# Reading the interface between a minibinder and a YkuS family protein

The starting design was a helical minibinder of 91 residues, set against a YkuS family protein from Microbulbifer (possibly just one domain of it). Every structure and every conclusion about binding here was computed, not measured.

Target sequence: MKKSILLAILLICTSFHVHAKTPIEEHITAFISEFSSNNIKGTASRFFTESPHFIFGPHILTPKNSKQVEKILSEIHDALAEKGYMNSEIVSFETHFQNGNMSVTTILLKRYTSEGLLLDHQCSTYTLAETTEGWKILSWLPSEVKDNTRCFASES

Starting binder: SVRRELKDLSSRLISKMQRYMRTSDEDEKERLKREMRKIAARAYRMAKKQKDHDIDIKTFFKVLIRARKYFKNDEFGDDLLILIAVAYILL

Modelled complex:
């Protein structure tokens, strides 16, 4: 009986596959957490290159430096907070490309109020590179959410 | 109507940008930037309340993009970049 219970527990644990976050997933999660908690001082230089590309539809906007990135992040946060924004949930990661020093990763994000009311969804695609100071975001492409469950059209 | 008011705000924004380009008075430049921020903020608040807003919001966003092209190497261009980013993410 005791051995059978232990075997059953082991089988449940081995069947219950928990996905450990990769260094990239941890990095993106940390950025979203700092942003959502309005802890934005120094966030730009920790998570972004000095002059990343912000890709808004057909338009590429390039902040001049980390100070300008920080100001953009702060103004976006303040605008979301005016709508009642409190926190984000990362629903999924999808890594499209990764080698030892580069990644292209998309997240599906849900935004919530303090009461837990869903505000919206957003997809964000990041291009990242590992630098001597750690991983940095080179580009950010926010995009619409498809079918409320995914960031991409179905494969043809 | 909301569509008419958004067109009025866009026209006022363009007019103030043109004056900003012409003036060498730093106090007037600062005042014009504050006024343009108020116009963008009002347009954003109107868009946030509107259920069927795609055409009017896209028009205002295009005005901001067009304006930034005139100010790429100017301090106000930096302010416009911020407004564009906020508008795009929230609208």
């Amino acid at each position: 009986m005791k051995k059978s219970i232990l075997l059953a527990i082991l089988l449940i644990c081995t069947s219950f596959h928990v996905h450990a976050k990769t260094p990239i997933e941890e990095h993106i999660t940390a950025f979203i957490s700092e942003f959502s908690s309005n802890n934005i001082k120094g966030t730009a230089s920790r998570f972004f290159t000095e002059s990343p590309h912000f890709i808004f539809g057909p338009h590429i906007l390039t902040p001049k430096n980390s100070k300008q990135v920080e100001k953009i992040l702060s103004e976006i946060h303040d605008a979301l907070a005016e709508k009642g924004y409190m926190n984000s949930e990362i629903v999924s990661f999808e890594t499209h490309f990764q080698n030892g020093n580069m990644s292209v990763t998309t997240i599906l994000l849900k935004r919530y109020t303090s009461e837990g009311l869903l505000l919206d969804h957003q997809c964000s695609t990041y291009t990242l590179a590992e630098t001597t100071e750690g991983w940095k975001i080179l580009s950010w492409l926010p995009s619409e959410v498809k079918d409320n469950t995914r960031c991409f059209a179905s494969e043809s | 109507s909301v569509r008419r008011e958004l067109k009025d705000l866009s026209s006022r924004l363009i007019s103030k940008m043109q004056r900003y380009m012409r003036t060498s008075d730093e106090d007037e430049k600062e005042r014009l930037k504050r006024e343009m921020r108020k116009i963008a903020a009002r347009a954003y608040r109107m868009a946030k309340k509107q259920k069927d807003h795609d055409i009017d919001i896209k028009t205002f966003f295009k005005v901001l993009i067009r304006a930034r092209k005139y100010f790429k190497n100017d301090e106000f261009g930096d302010d416009l970049l911020i407004l564009i980013a906020v508008a795009y993410i929230l609208l």

The binder lay on the target mainly through helix 4, whose L81, I82, I84, A85, V86, Y88, I89 and L90 covered a patch including target F56, L61, I72, I76 and P142. Binder D78 made polar contacts with target K64 and Q68. From helix 3, F61 and I65 met target H59, and R68 met target L61.

Edits always name binder residues. Each mutant was made from, and compared with, the best design so far, called the working design.

## 1. I82V

Binder I82, in helix 4, rested against target K71, I72 and E75. The I82V mutant's predicted affinity increased, and it became the working design.

Valine kept K71 and E75 but gave up I72, while binder Q50 and L90 reached target K83. The shorter side chain may have let this particular binder settle differently.

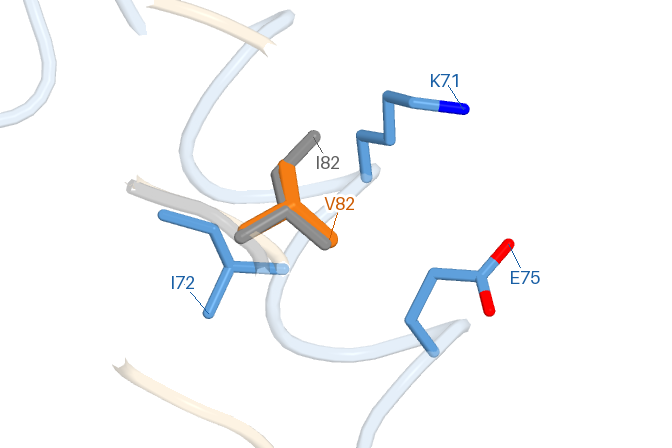
I82V beside target K71, I72 and E75, with the old side chain gray, the new one orange and target residues blue. In every panel, a dashed line is a polar contact in that particular model; the description keeps to bonds found in a majority of the models.

## 2. I65V

Binder I65, in helix 3, now touched target H59 and L61. Adding I65V made predicted binding about the same, and the edit was not kept.

Valine held H59 only, and binder L81 picked up target Q68. The contact from position 65 to L61 therefore seemed dispensable.

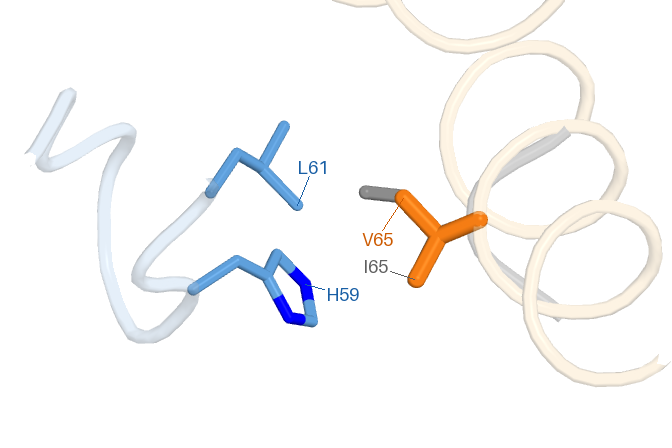
I65V with target H59 and L61.

## 3. V86Y

Binder V86, in helix 4, lay against target E75 and I76. Incorporating V86Y sharply reduced predicted affinity, and the mutant was dropped.

The binder could no longer be placed reliably. A tyrosine ring probably needed more room than the target helix allowed.

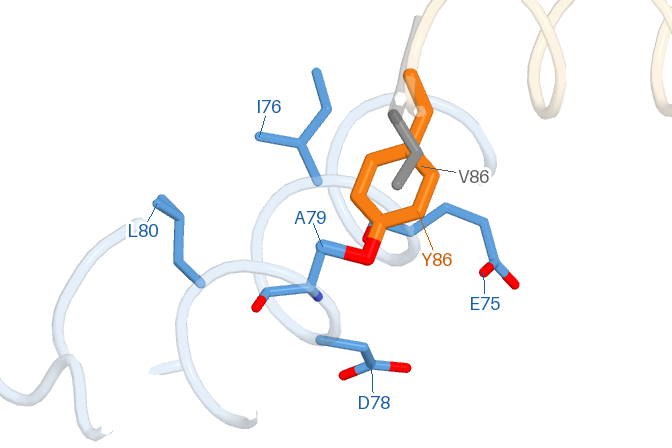
V86Y with target E75, I76, D78, A79 and L80.

## 4. D78T

Binder D78, in helix 4, formed a salt bridge with target K64 and a backbone hydrogen bond to Q68. Against the working design, D78T lost heavily on predicted affinity and was discarded.

No dependable binding arrangement emerged. Threonine cannot pair with lysine as a carboxylate does, which suggested that the charge helped anchor the helix.

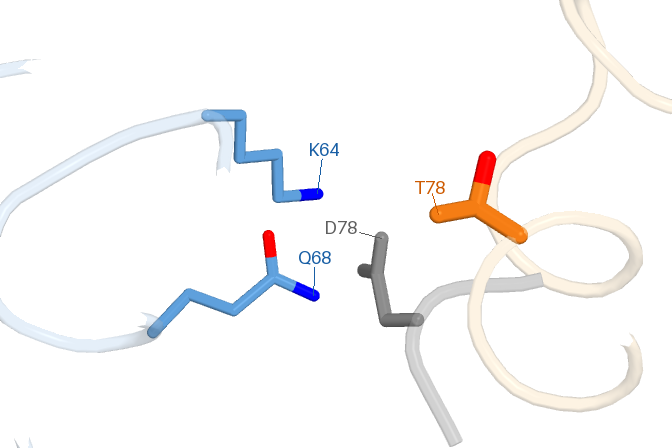
D78T, laid onto the earlier design's pose, with target K64 and Q68.

## 5. M46I/D56S/T59V/L91F

Binder M46 (helix 2), D56 and T59 (helix 3) and the terminal L91 had no lasting target contacts. Together, the edits seemed to help predicted binding, and all were carried forward.

The new side chains also stayed off the target. Binder D79 gained a salt bridge with target K71, while binder Y44 lost target E75, and binder Q50 and L90 lost target K83. The benefit was presumably indirect and could not be assigned to one edit.

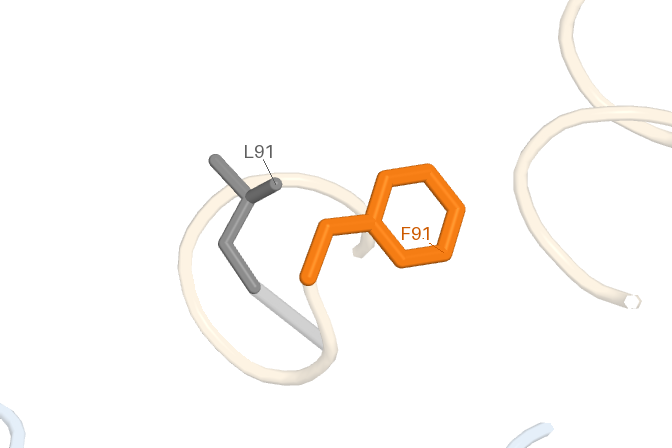
L91F, with no target residue close enough to draw.

## 6. I89T

Binder I89, late in helix 4, sat against target I76, W140 and P142. The I89T mutant's predicted affinity decreased greatly, so isoleucine stayed.

Of those partners, threonine retained only I76. Backbone hydrogen bonds to target R111 and Q122 appeared, but binder Y88 lost its bond to the target G57 backbone. A small polar side chain was probably a poor match for this nonpolar patch.

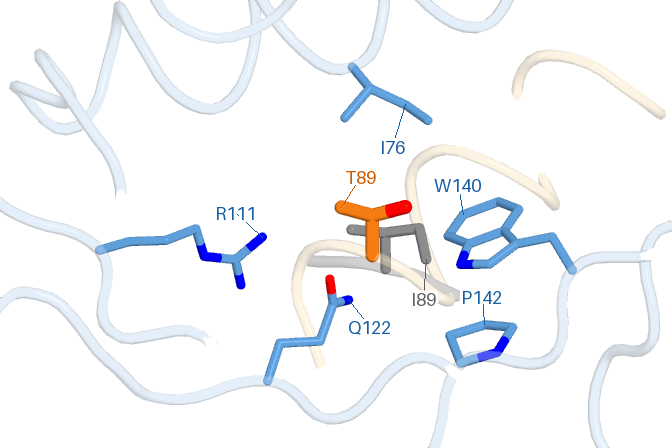
I89T with target I76, R111, Q122, W140 and P142.

## 7. D78E/L81Q/Y88H

Along helix 4, D78 engaged target K64 and Q68, and L81 touched target L61, P63 and I72. Binder Y88 met target F56 and P142 and hydrogen-bonded to the G57 backbone. Adding these edits made predicted binding much weaker, and they were rejected.

Binder E78 kept Q68 but lost the salt bridge, Q81 exchanged I72 for a bond to the target T62 backbone, and H88 kept only F56. Lost charge pairing and reduced nonpolar contact could both have contributed.

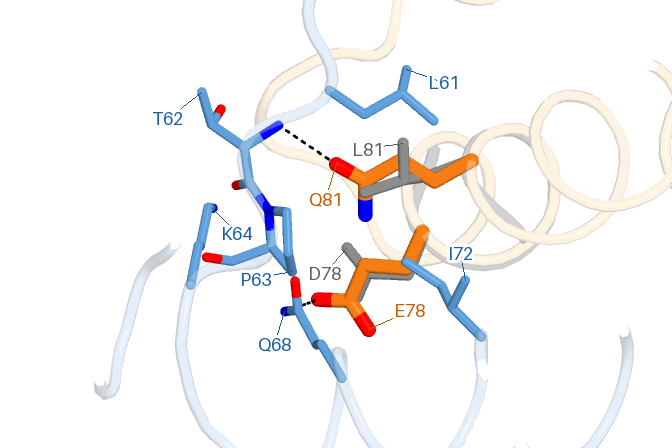
L81Q and D78E with target L61, T62, P63, K64, Q68 and I72.

## 8. K48L/Y88F/I89L

Binder K48, in helix 2, formed a salt bridge with target E82. Binder Y88 touched target F56, G57 and P142, and I89 touched target I76, W140 and P142. Incorporating the edits greatly reduced predicted affinity, and none was kept.

The modelled complex was too uncertain to read. Removing the lysine charge or the tyrosine hydroxyl might have mattered, but the effects could not be separated.

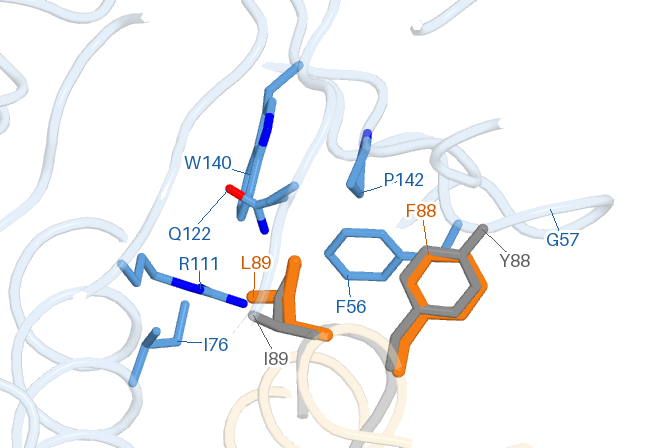
I89L and Y88F with target F56, G57, I76, R111, Q122, W140 and P142.

## 9. V82H

Binder V82 lay against target K71 and E75. Against the working design, V82H lost by a wide margin on predicted affinity, so valine stayed.

No trustworthy placement was found. A polar ring probably fitted badly where branched aliphatic side chains had met the carbon stems of these charged residues.

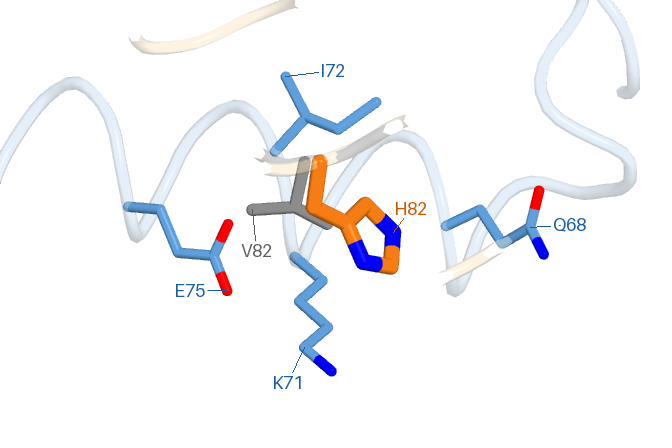
V82H with target Q68, K71, I72 and E75.

## 10. Y44F/D78M/I84T

Binder Y44, in helix 2, only grazed target A79. In helix 4, D78 bonded to target K64 and Q68, and I84 touched target L61. The combination seemed to hurt predicted binding severely and was set aside.

The binder's position again became uncertain. Losing the charge at 78 was a plausible cause, given D78T, though the other edits may have shared the responsibility.

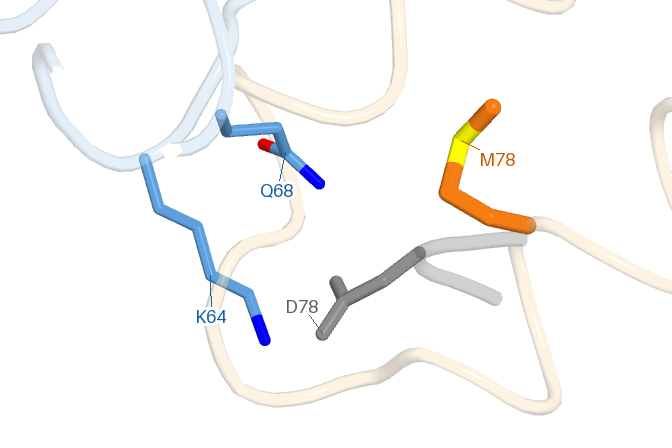
D78M, laid onto the earlier design's pose, with target K64 and Q68.

## 11. V82I/I84F

Binder V82 touched target K71 and E75, and binder I84 touched target L61. The V82I/I84F mutant's predicted affinity decreased steeply, and it was dropped.

Binder I82 had the same partners as valine, while F84 spread across target F56, H59 and L61. Binder I65 lost target L61, and binder L81 lost target P63. The ring may have displaced its neighbors, although it was not tested alone.

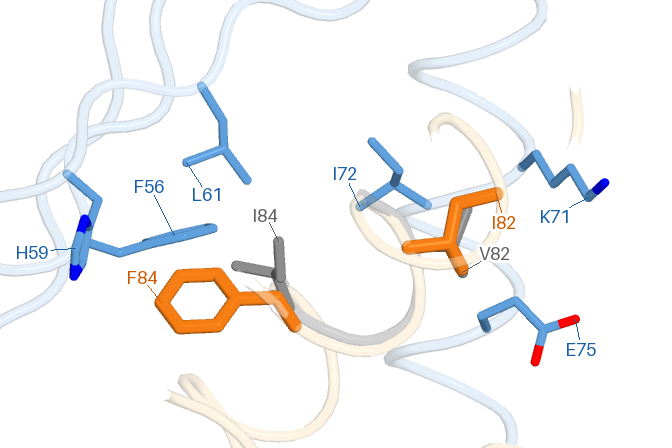
V82I and I84F with target F56, H59, L61, K71, I72 and E75.

## 12. I89L

Binder I89 rested on target I76, W140 and P142. Adding I89L made essentially no difference to predicted binding, and the working design stood.

Leucine kept all those partners, suggesting that size and nonpolar character mattered more here than branching. It also made I89L an unlikely sole cause of the loss in mutant 8.

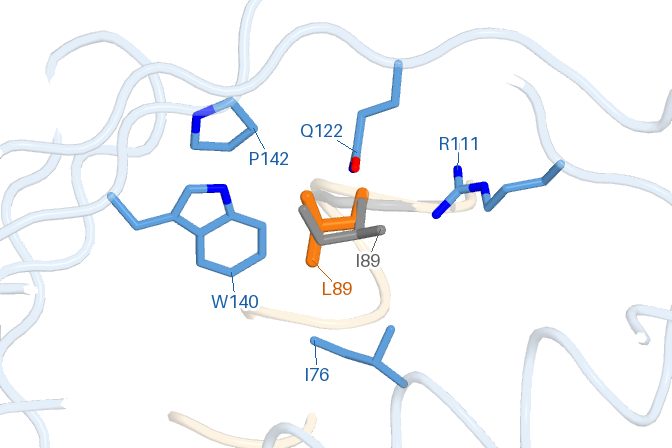
I89L with target I76, R111, Q122, W140 and P142.

## 13. I65V/A85M/L90I

Binder I65 touched target H59 and L61. In helix 4, A85 faced target F56 and I72, and L90 met target A79 and L80. Incorporating the edits reduced predicted affinity, and they were not kept.

Binder V65 held only H59, M85 additionally reached target F54, L61 and I76, and I90 added target K83. However, the salt bridges from binder K48 and D78 disappeared. Methionine may have wedged the surfaces apart, though its effect was not isolated.

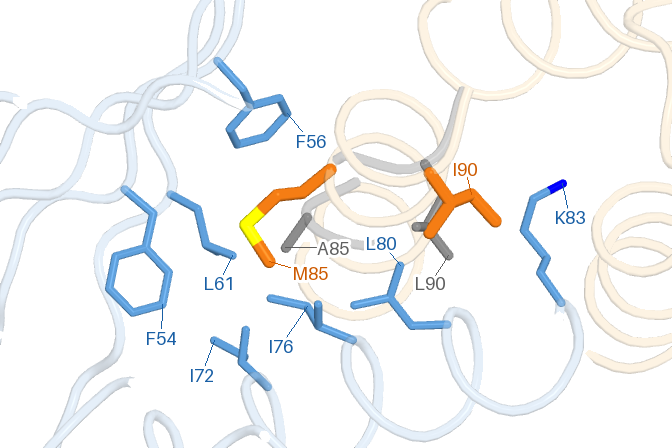
A85M and L90I with target F54, F56, L61, I72, I76, L80 and K83.

## 14. I65E/V82I/I89L

Binder I65 met target H59 and L61, V82 met target K71 and E75, and I89 met target I76, W140 and P142. Against the working design, this mutant lost heavily on predicted affinity and was discarded.

Binder E65 hydrogen-bonded to H59 but left L61, I82 added target I72, and L89 exchanged W140 for target F56. Binder L81 lost target P63 and I72. Putting a charge at a formerly nonpolar contact was one possible cost.

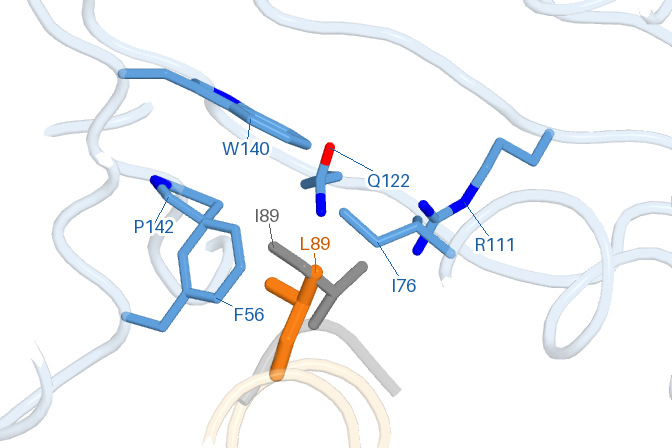
I89L with target F56, I76, R111, Q122, W140 and P142.

## 15. K48H

Binder K48 paired with target E82. The K48H edit seemed to hurt predicted binding badly, so lysine stayed.

Histidine made no lasting target contact. Being shorter and mostly uncharged, it probably could not replace a salt bridge that supported this arrangement.

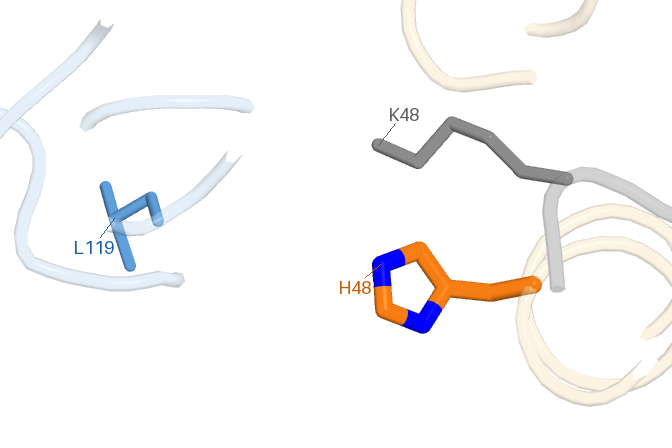
K48H, with the old binder laid onto the new pose, near target L119.

## 16. R22E/R45V/A87L

Binder R22 (helix 1), R45 (helix 2) and A87 (helix 4) had no persistent target partners. The mutant's predicted affinity increased, and it became the working design.

The replacements also made no steady contact. Binder D78 gained a backbone hydrogen bond to target Q68 and binder L90 regained target K83, while binder F61 and I65 lost target H59 and L61, respectively. These contacts did not clearly explain the gain.

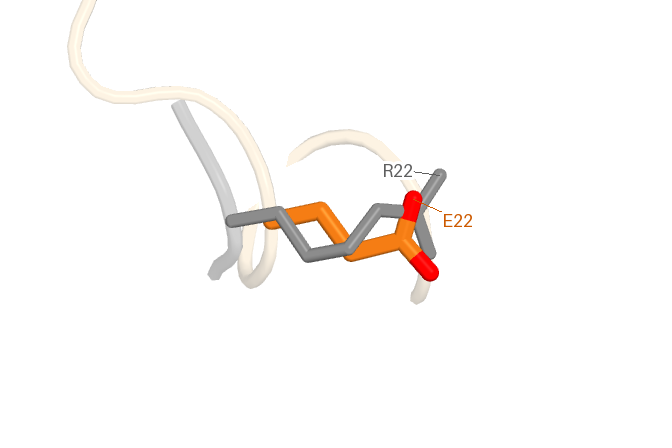
R22E, with no target residue close enough to draw.

## 17. S24D

Binder S24 sat in a loop, with no regular target contact. Adding S24D left predicted binding about the same, and it was not kept.

Aspartate likewise found no partner, so its charge probably had little to act on.

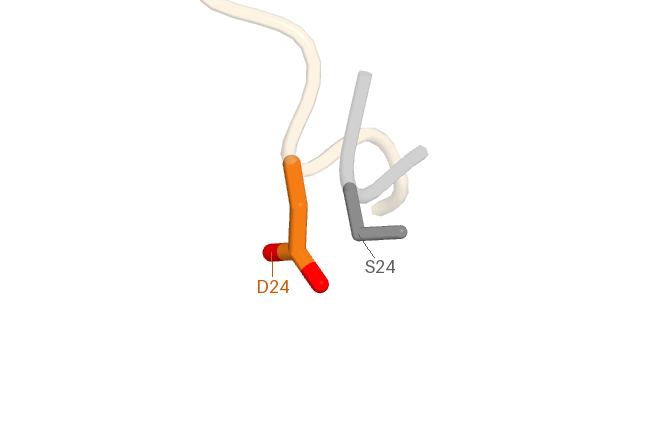
S24D, with no target residue close enough to draw.

## 18. V82I/I89L

Binder V82 touched target K71 and E75, and I89 touched target I76, W140 and P142. Incorporating V82I/I89L boosted predicted affinity, and both edits were kept.

Binder I82 added target I72, while L89 settled against target F56 and I76. The whole binder shifted, bringing S11 and I14 of helix 1 onto target H59 and breaking binder K48's salt bridge. Both edits had been part of the unsuccessful mutant 14, so I65E or the intervening edits presumably made the difference.

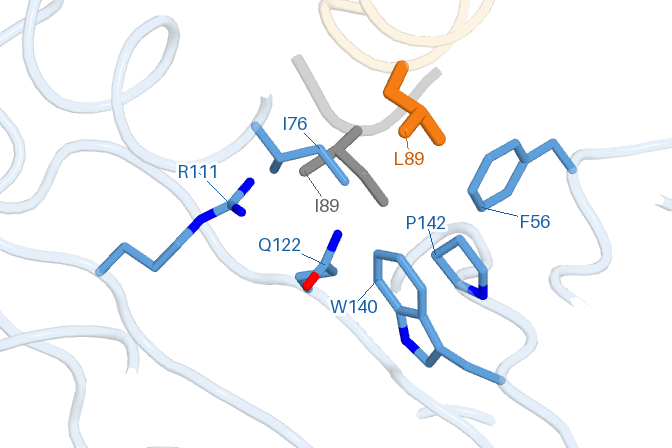
I89L with target F56, I76, R111, Q122, W140 and P142.

## The resulting design

Mutant 18 was the best overall, with a confidently modelled interface and far better predicted binding than the start. It carried R22E/R45V/M46I/D56S/T59V/A87L/I89L/L91F, with position 82 back to isoleucine.

Final binder: SVRRELKDLSSRLISKMQRYMETSDEDEKERLKREMRKIAARAYVIAKKQKDHDISIKVFFKVLIRARKYFKNDEFGDDLLILIAVLYLLF

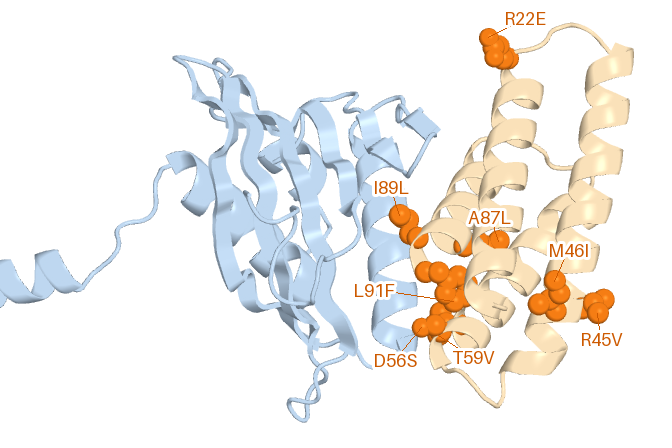
The final complex, with the target pale blue, the binder pale orange and side chains that differ from the start as orange spheres.

## What this target wants

The predictions favored a nonpolar face on binder helix 4: leucine at 81 against target L61, valine or isoleucine at 82 along target K71 and E75, alanine at 85 against target F56, valine at 86 against target E75 and I76, and leucine or isoleucine at 89 against target I76. The better choice at 82 and 89 depended on the rest of the binder. Tyrosine stayed at 88, beside target F56 and G57, although it was never changed alone.

Around this face, the predictions favored complementary charges. Binder D78 paired with target K64, and every mutant replacing it fared far worse. In the final model, binder D79, K62 and R66 paired with target K71, E82 and E75, respectively. Binder K48 had appeared important as the partner of target E82 before the shift. Binder S11 and I14 ended up at target H59, and I55, S56 and V59 at target K83.

The predictions disfavored rings at 82 and 86, threonine at 89 and, less certainly, extra bulk at 84 and 85. Additional contacts did not by themselves mean tighter predicted binding, whereas some edits away from the interface improved it.